# Nanobody substitutions against a Leptospira meyeri protein

The target is ABC-three component system middle component 6, from Leptospira meyeri.

Target sequence: MIMPSKVIKPKDSLVNIGHSIIQILITESRSIDELLEILQNGSLSIDLEKLYLTLNFLFQIDLIEIEDETQKIILKQPQI

Starting nanobody (VHH): QVQLVESGGALVQPGGSLRLSCAASGFTFIIFHVRWYRQAPGKEREWVAGMNLVKGSTSYEDSVKGRFTISRDDARNTVYLQMNSLKPEDTAVYYCNVFPYPHYWGQGTQVTVSS

Predicted structure:
């Protein structure tokens, strides 16, 4: 997706992290700690700040939800 | 540092009502989900209710559905749990918990429904 903006770099970083989170969650729900570990093993430098910002964005666009009993993060799609 | 302060717990008779408050402070990131848990003596902490702060949708554990209601006061940055028709089995310490900070817990607030 192309974003027409002078400050594309920060948004590109969050979009890339968001894509990686979605790919992880397609296979299995994960805790925040599990997501951070998986992302740090497979991506450039990522910290809790970037993870929290990305999760907030995914939550705001209704792509993820919190599992009530486990506190794991769930991808709301695949009904499409 | 994120701090969670629960309040409003009291001793009440069966059938009574209480309103619990959850005040969060010291957070750097937007809170996007609030959850209420409770823990009775000798039992595991169990989920009671949750609220999606972005969409406003709520969810409840079956045994409290229809009796408990989550609400919020944006002006006070506070989330509430209204508890009606209280039963002895509702006796517990109640905790709030928030995302993105799932590891932060306060001391909780004691709710006792008299026998």
């Amino acid at each position: 997706m192309i974003m027409p903006s002078k400050v594309i770099k920060p948004k590109d970083s969050l979009v890339n992290i968001g894509h990686s989170i979605i790919q992880i969650l397609i296979t299995e729900s994960r805790s925040i700690d599990e997501l951070l570990e998986i992302l740090q093993n497979g991506s450039l430098s990522i910290d809790l700040e970037k993870l929290y910002l990305t999760l907030n964005f995914l939550f705001q666009i209704d792509l993820i939800e919190i599992e009530d009993e486990t506190q794991k993060i769930i991808l709301k799609q695949p009904q499409i | 540092q994120v701090q969670l302060v629960e309040s409003g717990g009291a001793l009440v008779q069966p059938g009574g009502s209480l309103r619990l408050s959850c005040a969060a402070s010291g957070f750097t990131f937007i809170i996007f989900h609030v959850r209420w848990y409770r823990q009775a003596p000798g039992k595991e902490r169990e989920w009671v209710a949750g609220m999606n702060l972005v969409k406003g949708s709520t969810s409840y554990e079956d045994s409290v559905k229809g009796r408990f209601t989550i609400s919020r006061d944006d002006a006070r940055n506070t989330v509430y749990l209204q508890m009606n028709s209280l039963k002895p089995e509702d006796t517990a310490v109640y905790y709030c918990n928030v995302f993105p900070y799932p590891h932060y817990w306060g001391q909780g607030t004691q709710v006792t429904v008299s026998s």

The target site combines hydrophobic residues on helices (Ile32, Tyr52, Leu55, Phe59) and strands (Ile66, Ile73) with the amides Asn56, Gln60 and Gln71 and the acids Asp33, Asp62, Glu65 and Asp68. Below, target residues are marked as such, and the rest are the nanobody's. Numbering is sequential along each chain and follows no antibody scheme.

All structures and outcomes here are computed predictions, untested by experiment.

## Phe32→Pro + His33→Tyr

As a result of these CDR1 substitutions, predicted affinity increases greatly over the start. Pro32 keeps phenylalanine's contacts with target Asn56 and Phe59. Tyr33, like histidine, lies against target Phe59 and Ile66, but adds a hydrogen bond to target Gln71, plausibly through its longer reach. Arg35 now bonds to that glutamine too. Neither substitution is tested alone, and the pair becomes the working design.

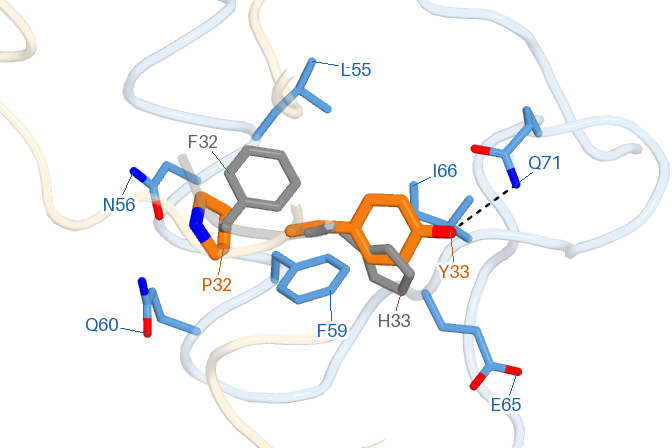
Phe32→Pro + His33→Tyr near target Asn56, Phe59 and Gln71, with old side chains gray, new ones orange and target residues blue. Here and below, any dashes link polar atoms that lie close in one sampled model; the discussion ignores those that don't recur across predictions.

## Tyr33→Thr + Pro102→Met

According to the prediction, this mutant binds far worse than the working design. Thr33 still touches target Phe59 but seems too short to reach target Ile66 or Gln71. In CDR3, Met102 keeps target Ile32 and trades target Tyr52 for Gln71.

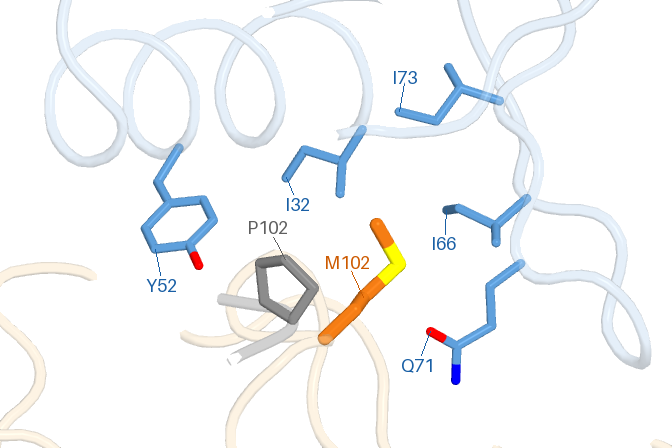
Pro102→Met with target Ile32, Tyr52 and Gln71.

## Phe29→Val + Lys55→Arg + Ser57→Arg

This set seems to help modelled binding and is carried forward. In CDR2, Arg57 forms salt bridges with target Glu65 and Asp68, where serine had no lasting contact. Arg55 retains the bridge to target Asp62 and also rests against it. Val29 only grazes target Leu53, which phenylalanine contacted. A better charge match may explain the gain.

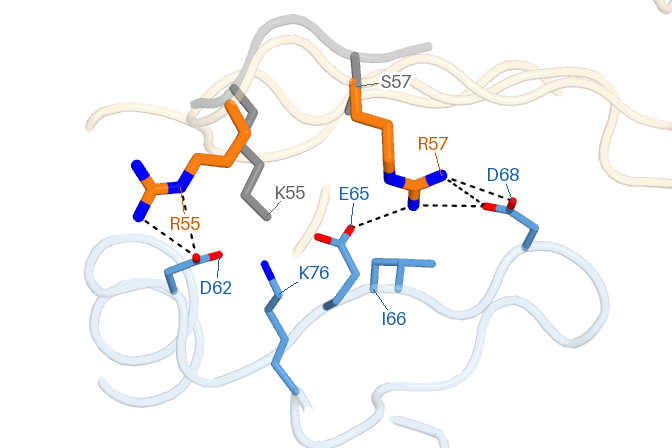
Lys55→Arg + Ser57→Arg with target Asp62, Glu65 and Asp68.

## Phe99→Val + Pro102→Ile

Against the working design, this mutant's computed affinity is similar. Val99 keeps target Phe59 and Ile66 but gives up target Ile32, Leu55, Ile64 and Ile73, while Ile102 loses target Tyr52. New contacts from Pro100 and Tyr101 to target Asn56 may compensate. Neither substitution is kept.

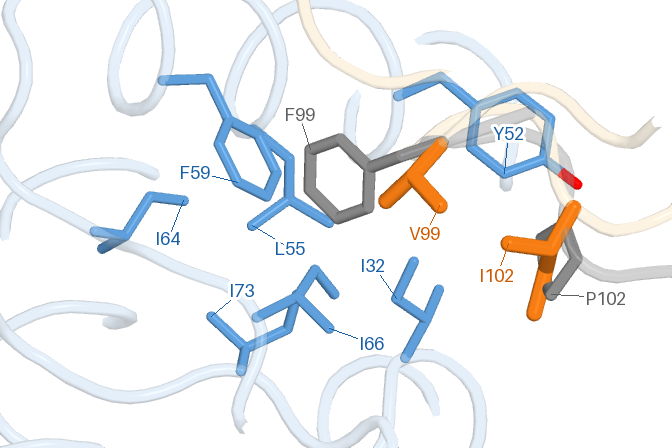
Phe99→Val + Pro102→Ile with target Ile32, Tyr52, Phe59 and Ile66.

## Tyr33→Ser + Arg35→Asn + Val54→Tyr

My read on this prediction: probably a large loss in affinity. The substitutions remove two side chains that bond to target Gln71 and put a bulky ring where valine meets target Phe59 and Gln60. The mutant cannot be placed reliably, so its contacts are unknown.

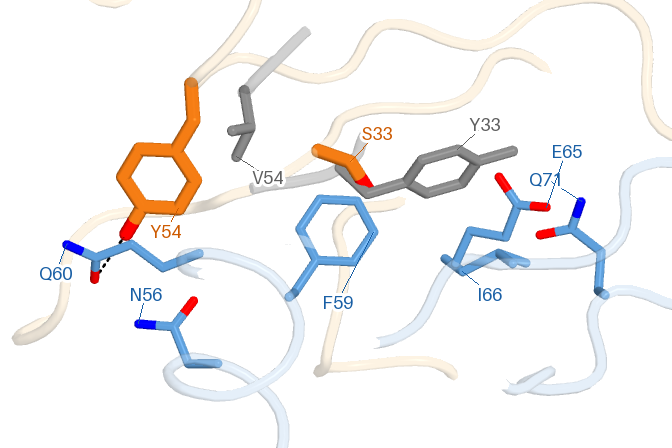
Val54→Tyr + Tyr33→Ser with target Phe59, Gln60 and Gln71.

## Pro32→Met + Pro100→Thr + Tyr101→Phe

With these substitutions, predicted affinity decreases. Met32 keeps proline's partners, while Thr100 exchanges contact with target Tyr52 and Leu55 for a backbone hydrogen bond to target Asn56. Phe101 spreads from target Tyr52 across the hydrophobic patch. However, the nanobody shifts, parting Tyr33 from target Ile66 and breaking Arg35's bond to target Gln71, which may outweigh the added packing.

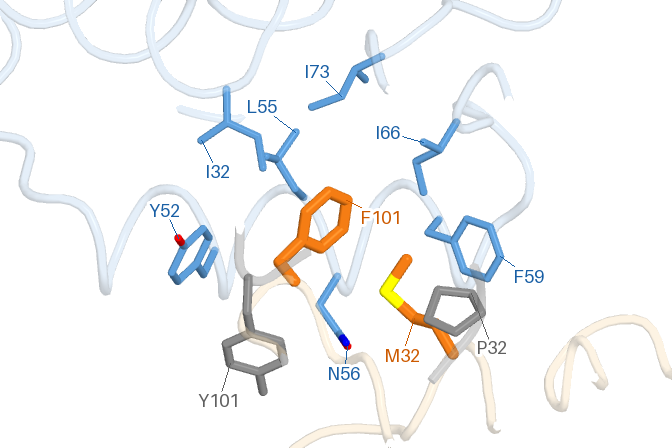
Tyr101→Phe + Pro32→Met with target Tyr52, Leu55, Asn56 and Phe59.

## Pro32→Phe + Val54→Arg

The prediction has this mutant binding far worse than the working design. Arg54 gains a salt bridge to target Asp62 and a bond to the backbone of target Phe59, but leaves target Gln60. Phe32 loses target Asn56. The pose moves, and Tyr33 and Phe99 come off target Phe59, a possible source of the loss.

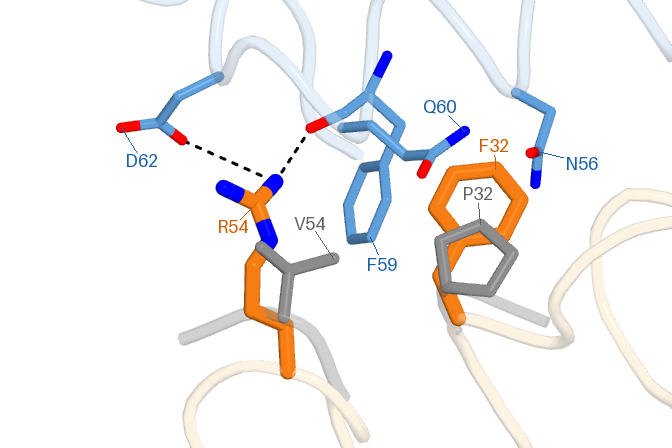
Val54→Arg + Pro32→Phe with target Asn56, Phe59, Gln60 and Asp62.

## Ile30→Leu + Pro100→Ile + Tyr101→Val

These substitutions seem to hurt modelled binding badly. Ile30's backbone hydrogen bonds to target Asn56 and Gln60 give way to glancing contacts. Ile100 loses target Leu55 and scarcely reaches target Tyr52, which Val101 still meets. Replacing the rigid proline may alter CDR3's shape.

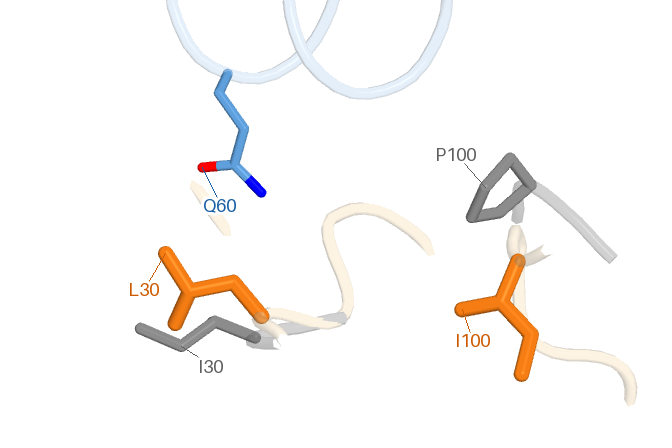
Pro100→Ile + Ile30→Leu with target Gln60, the old binder superimposed on the new pose.

## Val29→Phe + Ile30→Ser + Pro102→Thr

Computed affinity is level with the working design, which stays. Phe29 settles against target Tyr52, Leu53 and Asn56, whereas Ser30 loses the backbone bonds. Thr102 lets go of target Tyr52, and His103 bonds to it. Gains and losses may cancel.

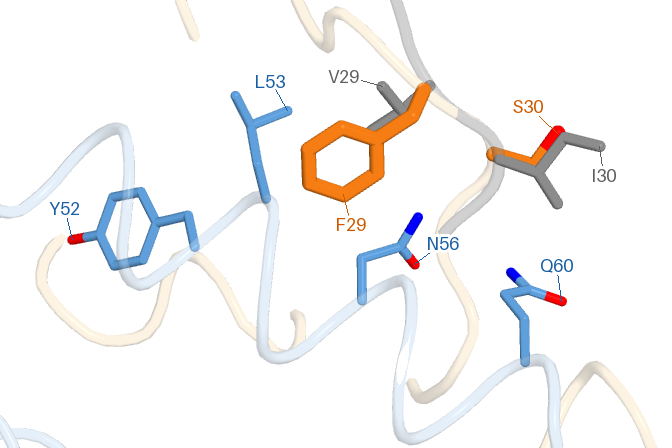
Val29→Phe + Ile30→Ser with target Tyr52, Leu53, Asn56 and Gln60.

## Asn52→Arg + Phe99→Leu

I read this prediction as a probable steep drop in affinity. Arg52 gives up target Phe59 and Glu65 for a salt bridge to target Asp68 and a bond to the backbone of target Ile66. That isoleucine is also Leu99's only remaining partner. Tyr33 and Val54 leave target Phe59 as well, so poorer burial of that ring may be responsible.

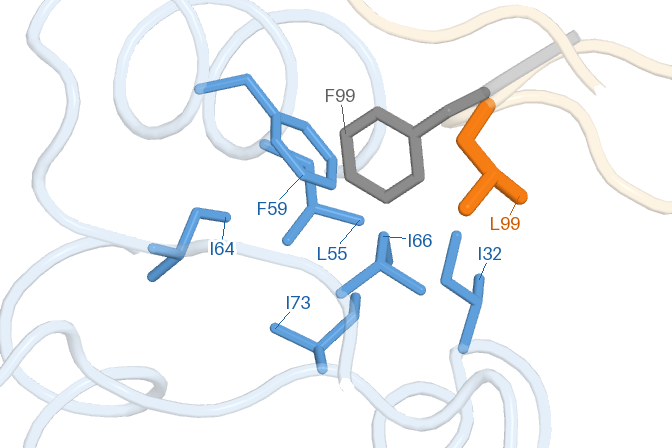
Phe99→Leu with target Leu55, Phe59, Ile66 and Ile73.

## Val29→Phe + Ile30→Ser + Arg57→Ser

After these substitutions, predicted affinity holds. Phe29 contacts target Leu53 and Asn56, and Ser30 keeps the backbone bond to target Gln60. Ser57 loses the bridges to target Glu65 and Asp68, suggesting that they are dispensable or offset here. The working design is unchanged.

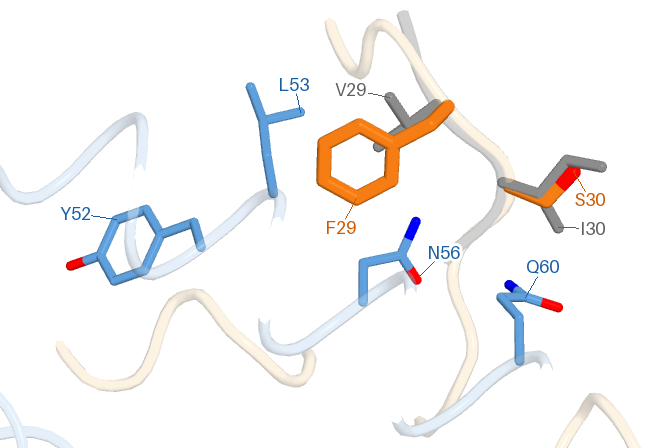
Ile30→Ser + Val29→Phe with target Leu53, Asn56 and Gln60.

## Tyr33→Asp + Ser59→Asn + Phe99→Met

According to the prediction, this mutant binds far more weakly than the working design. No dependable pose emerges, leaving the fate of Ser59's bond to target Asp68 and of Phe99's packing unknown. Asp33 would bring negative charge to a hydrophobic patch bordered by acids, a plausible mismatch.

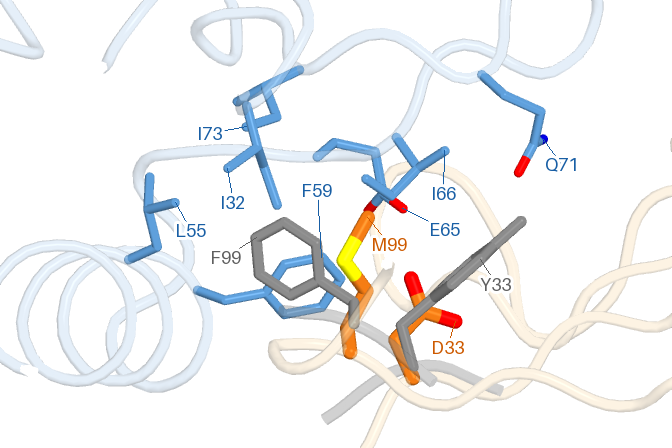
Phe99→Met + Tyr33→Asp overlaid on the earlier design's pose, with target Phe59, Glu65, Ile66 and Gln71.

## Val54→Ile + Phe99→Leu

This pair seems to hurt predicted binding severely. Both changes are conservative, yet the nanobody repositions. Ile54 loses target Phe59 and Gln60, Leu99 touches only target Ile66 and Gln71, and Tyr33 slips off target Phe59. Side-chain shape may matter as much as hydrophobicity.

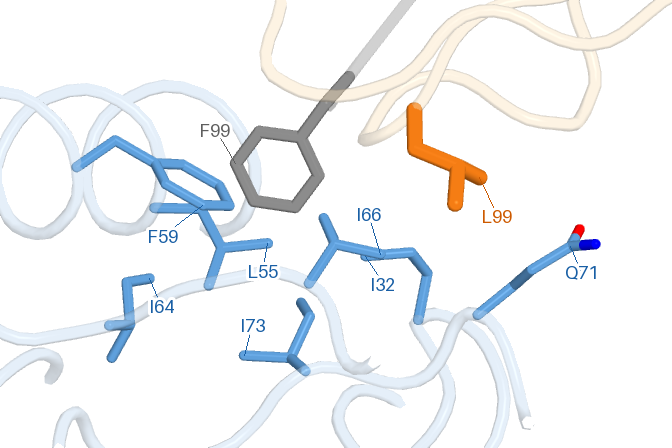
Phe99→Leu with target Phe59, Ile66 and Gln71.

## Arg35→Met + Phe99→Trp

Relative to the working design, computed affinity is far lower. Trp99 keeps all of phenylalanine's partners, while Met35 touches target Gln71 without arginine's hydrogen bond. Tyr33 loses target Phe59. The missing bond, crowding by the larger ring, or both could be the cause.

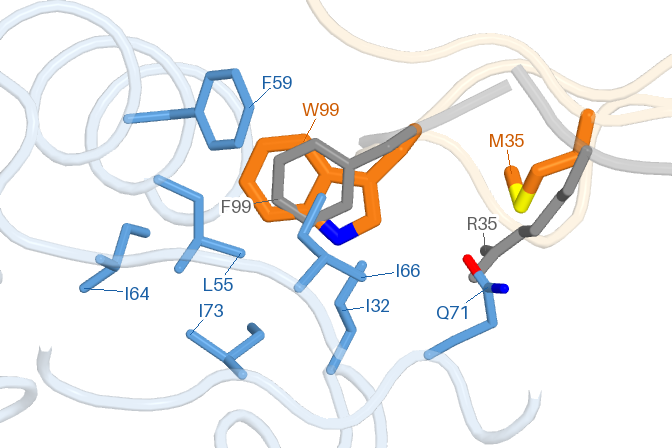
Phe99→Trp + Arg35→Met with target Phe59, Ile66 and Gln71.

## Pro32→Phe + Phe99→Met

My read on the prediction: probably a gain in affinity. Met99 covers less than phenylalanine did, keeping target Ile32, Ile66 and Ile73. Phe32 takes up target Leu55 alongside Asn56 and Phe59, and Arg35 adds a bond to the backbone of target Gln71. Each substitution appeared earlier in a much poorer mutant, so they may complement each other, or their earlier companions may have caused those losses. Both enter the working design.

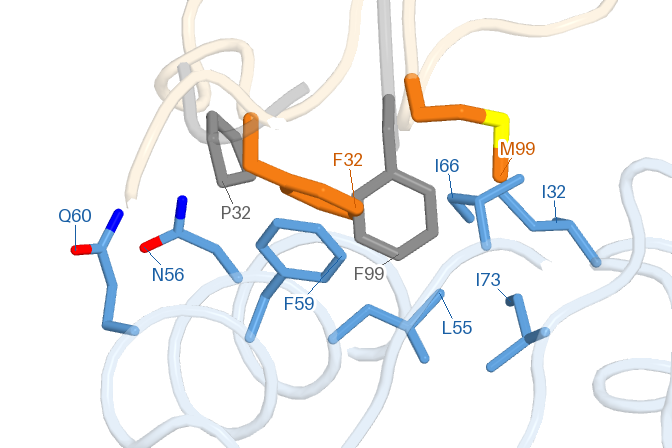
Phe99→Met + Pro32→Phe with target Ile32, Leu55, Phe59 and Ile73.

## Val54→Pro + Ser59→Phe

As a result of this pair, predicted affinity falls sharply. Pro54 retains valine's partners but may constrain CDR2, where Asn52 loses target Phe59. The nanobody's new Phe59 lies against target Glu65 and Asp68, replacing a hydrogen bond with a nonpolar ring beside charged groups.

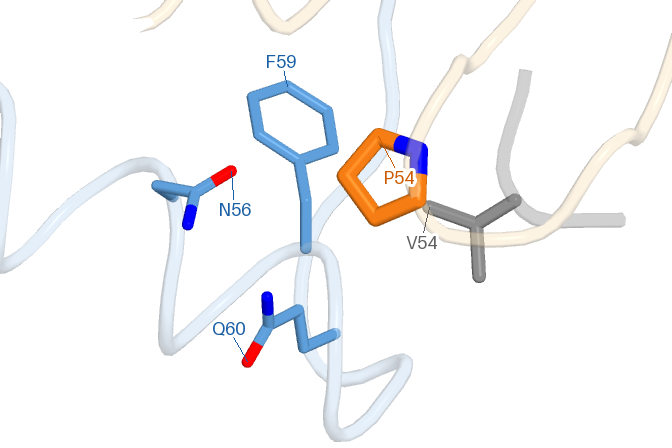
Val54→Pro with target Asn56, Phe59 and Gln60.

## Asn52→Asp + Ser59→Phe

This mutant is predicted to bind far worse than the working design. Asp52 still touches target Phe59 but loses the hydrogen bond to target Glu65, which it may repel. The new phenylalanine merely brushes target Asp68, and Arg35's bonds to target Gln71 disappear.

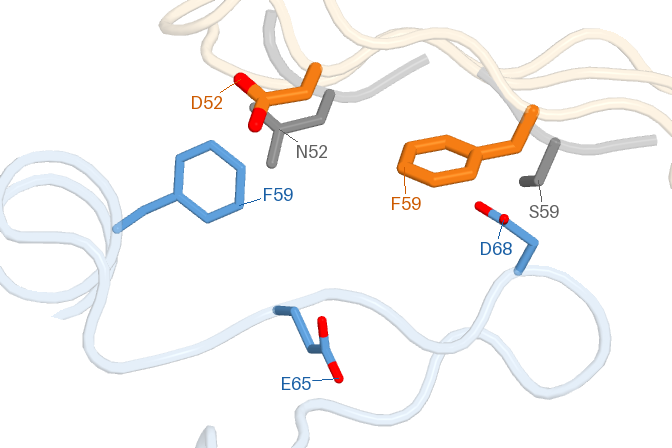
Asn52→Asp + Ser59→Phe with target Phe59, Glu65 and Asp68.

## The final design and what the target wants

The best design carries Phe29→Val + His33→Tyr + Lys55→Arg + Ser57→Arg + Phe99→Met, with Phe32 restored. It is predicted to bind far better than the start, with a confidently modelled interface.

Final sequence: QVQLVESGGALVQPGGSLRLSCAASGFTVIIFYVRWYRQAPGKEREWVAGMNLVRGRTSYEDSVKGRFTISRDDARNTVYLQMNSLKPEDTAVYYCNVMPYPHYWGQGTQVTVSS

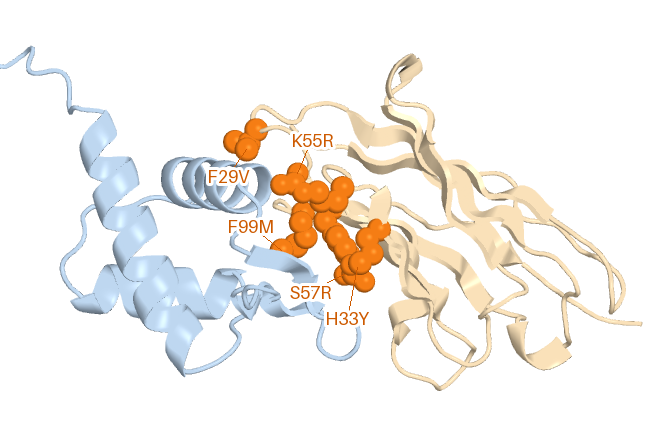
The final complex, with the target pale blue, the nanobody pale orange and side chains that differ from the start as orange spheres.

The predictions favor enclosing target Phe59 with aromatic Tyr33, phenylalanine or proline at 32, neutral Asn52 and compact Val54. Position 99 suits a hydrophobic side chain facing the target's isoleucines, at best methionine paired with Phe32. Pro100 and Tyr101 cover target Tyr52.

Around this core, they favor hydrogen-bond donors: Tyr33 and Arg35 for target Gln71, Asn52 for target Glu65, and Ser59 for target Asp68. Arginines at 55 and 57 suit the acidic edge, although 57, like 29, can change without a net loss in some combinations.

Because every mutant combines substitutions, the cautions are inferences. The predictions argue against small or acidic residues at 33, replacing Arg35 or Pro100, charge at 52, proline or added bulk at 54, phenylalanine at 59, leucine at 99, and new contacts that come at the price of displacing the nanobody.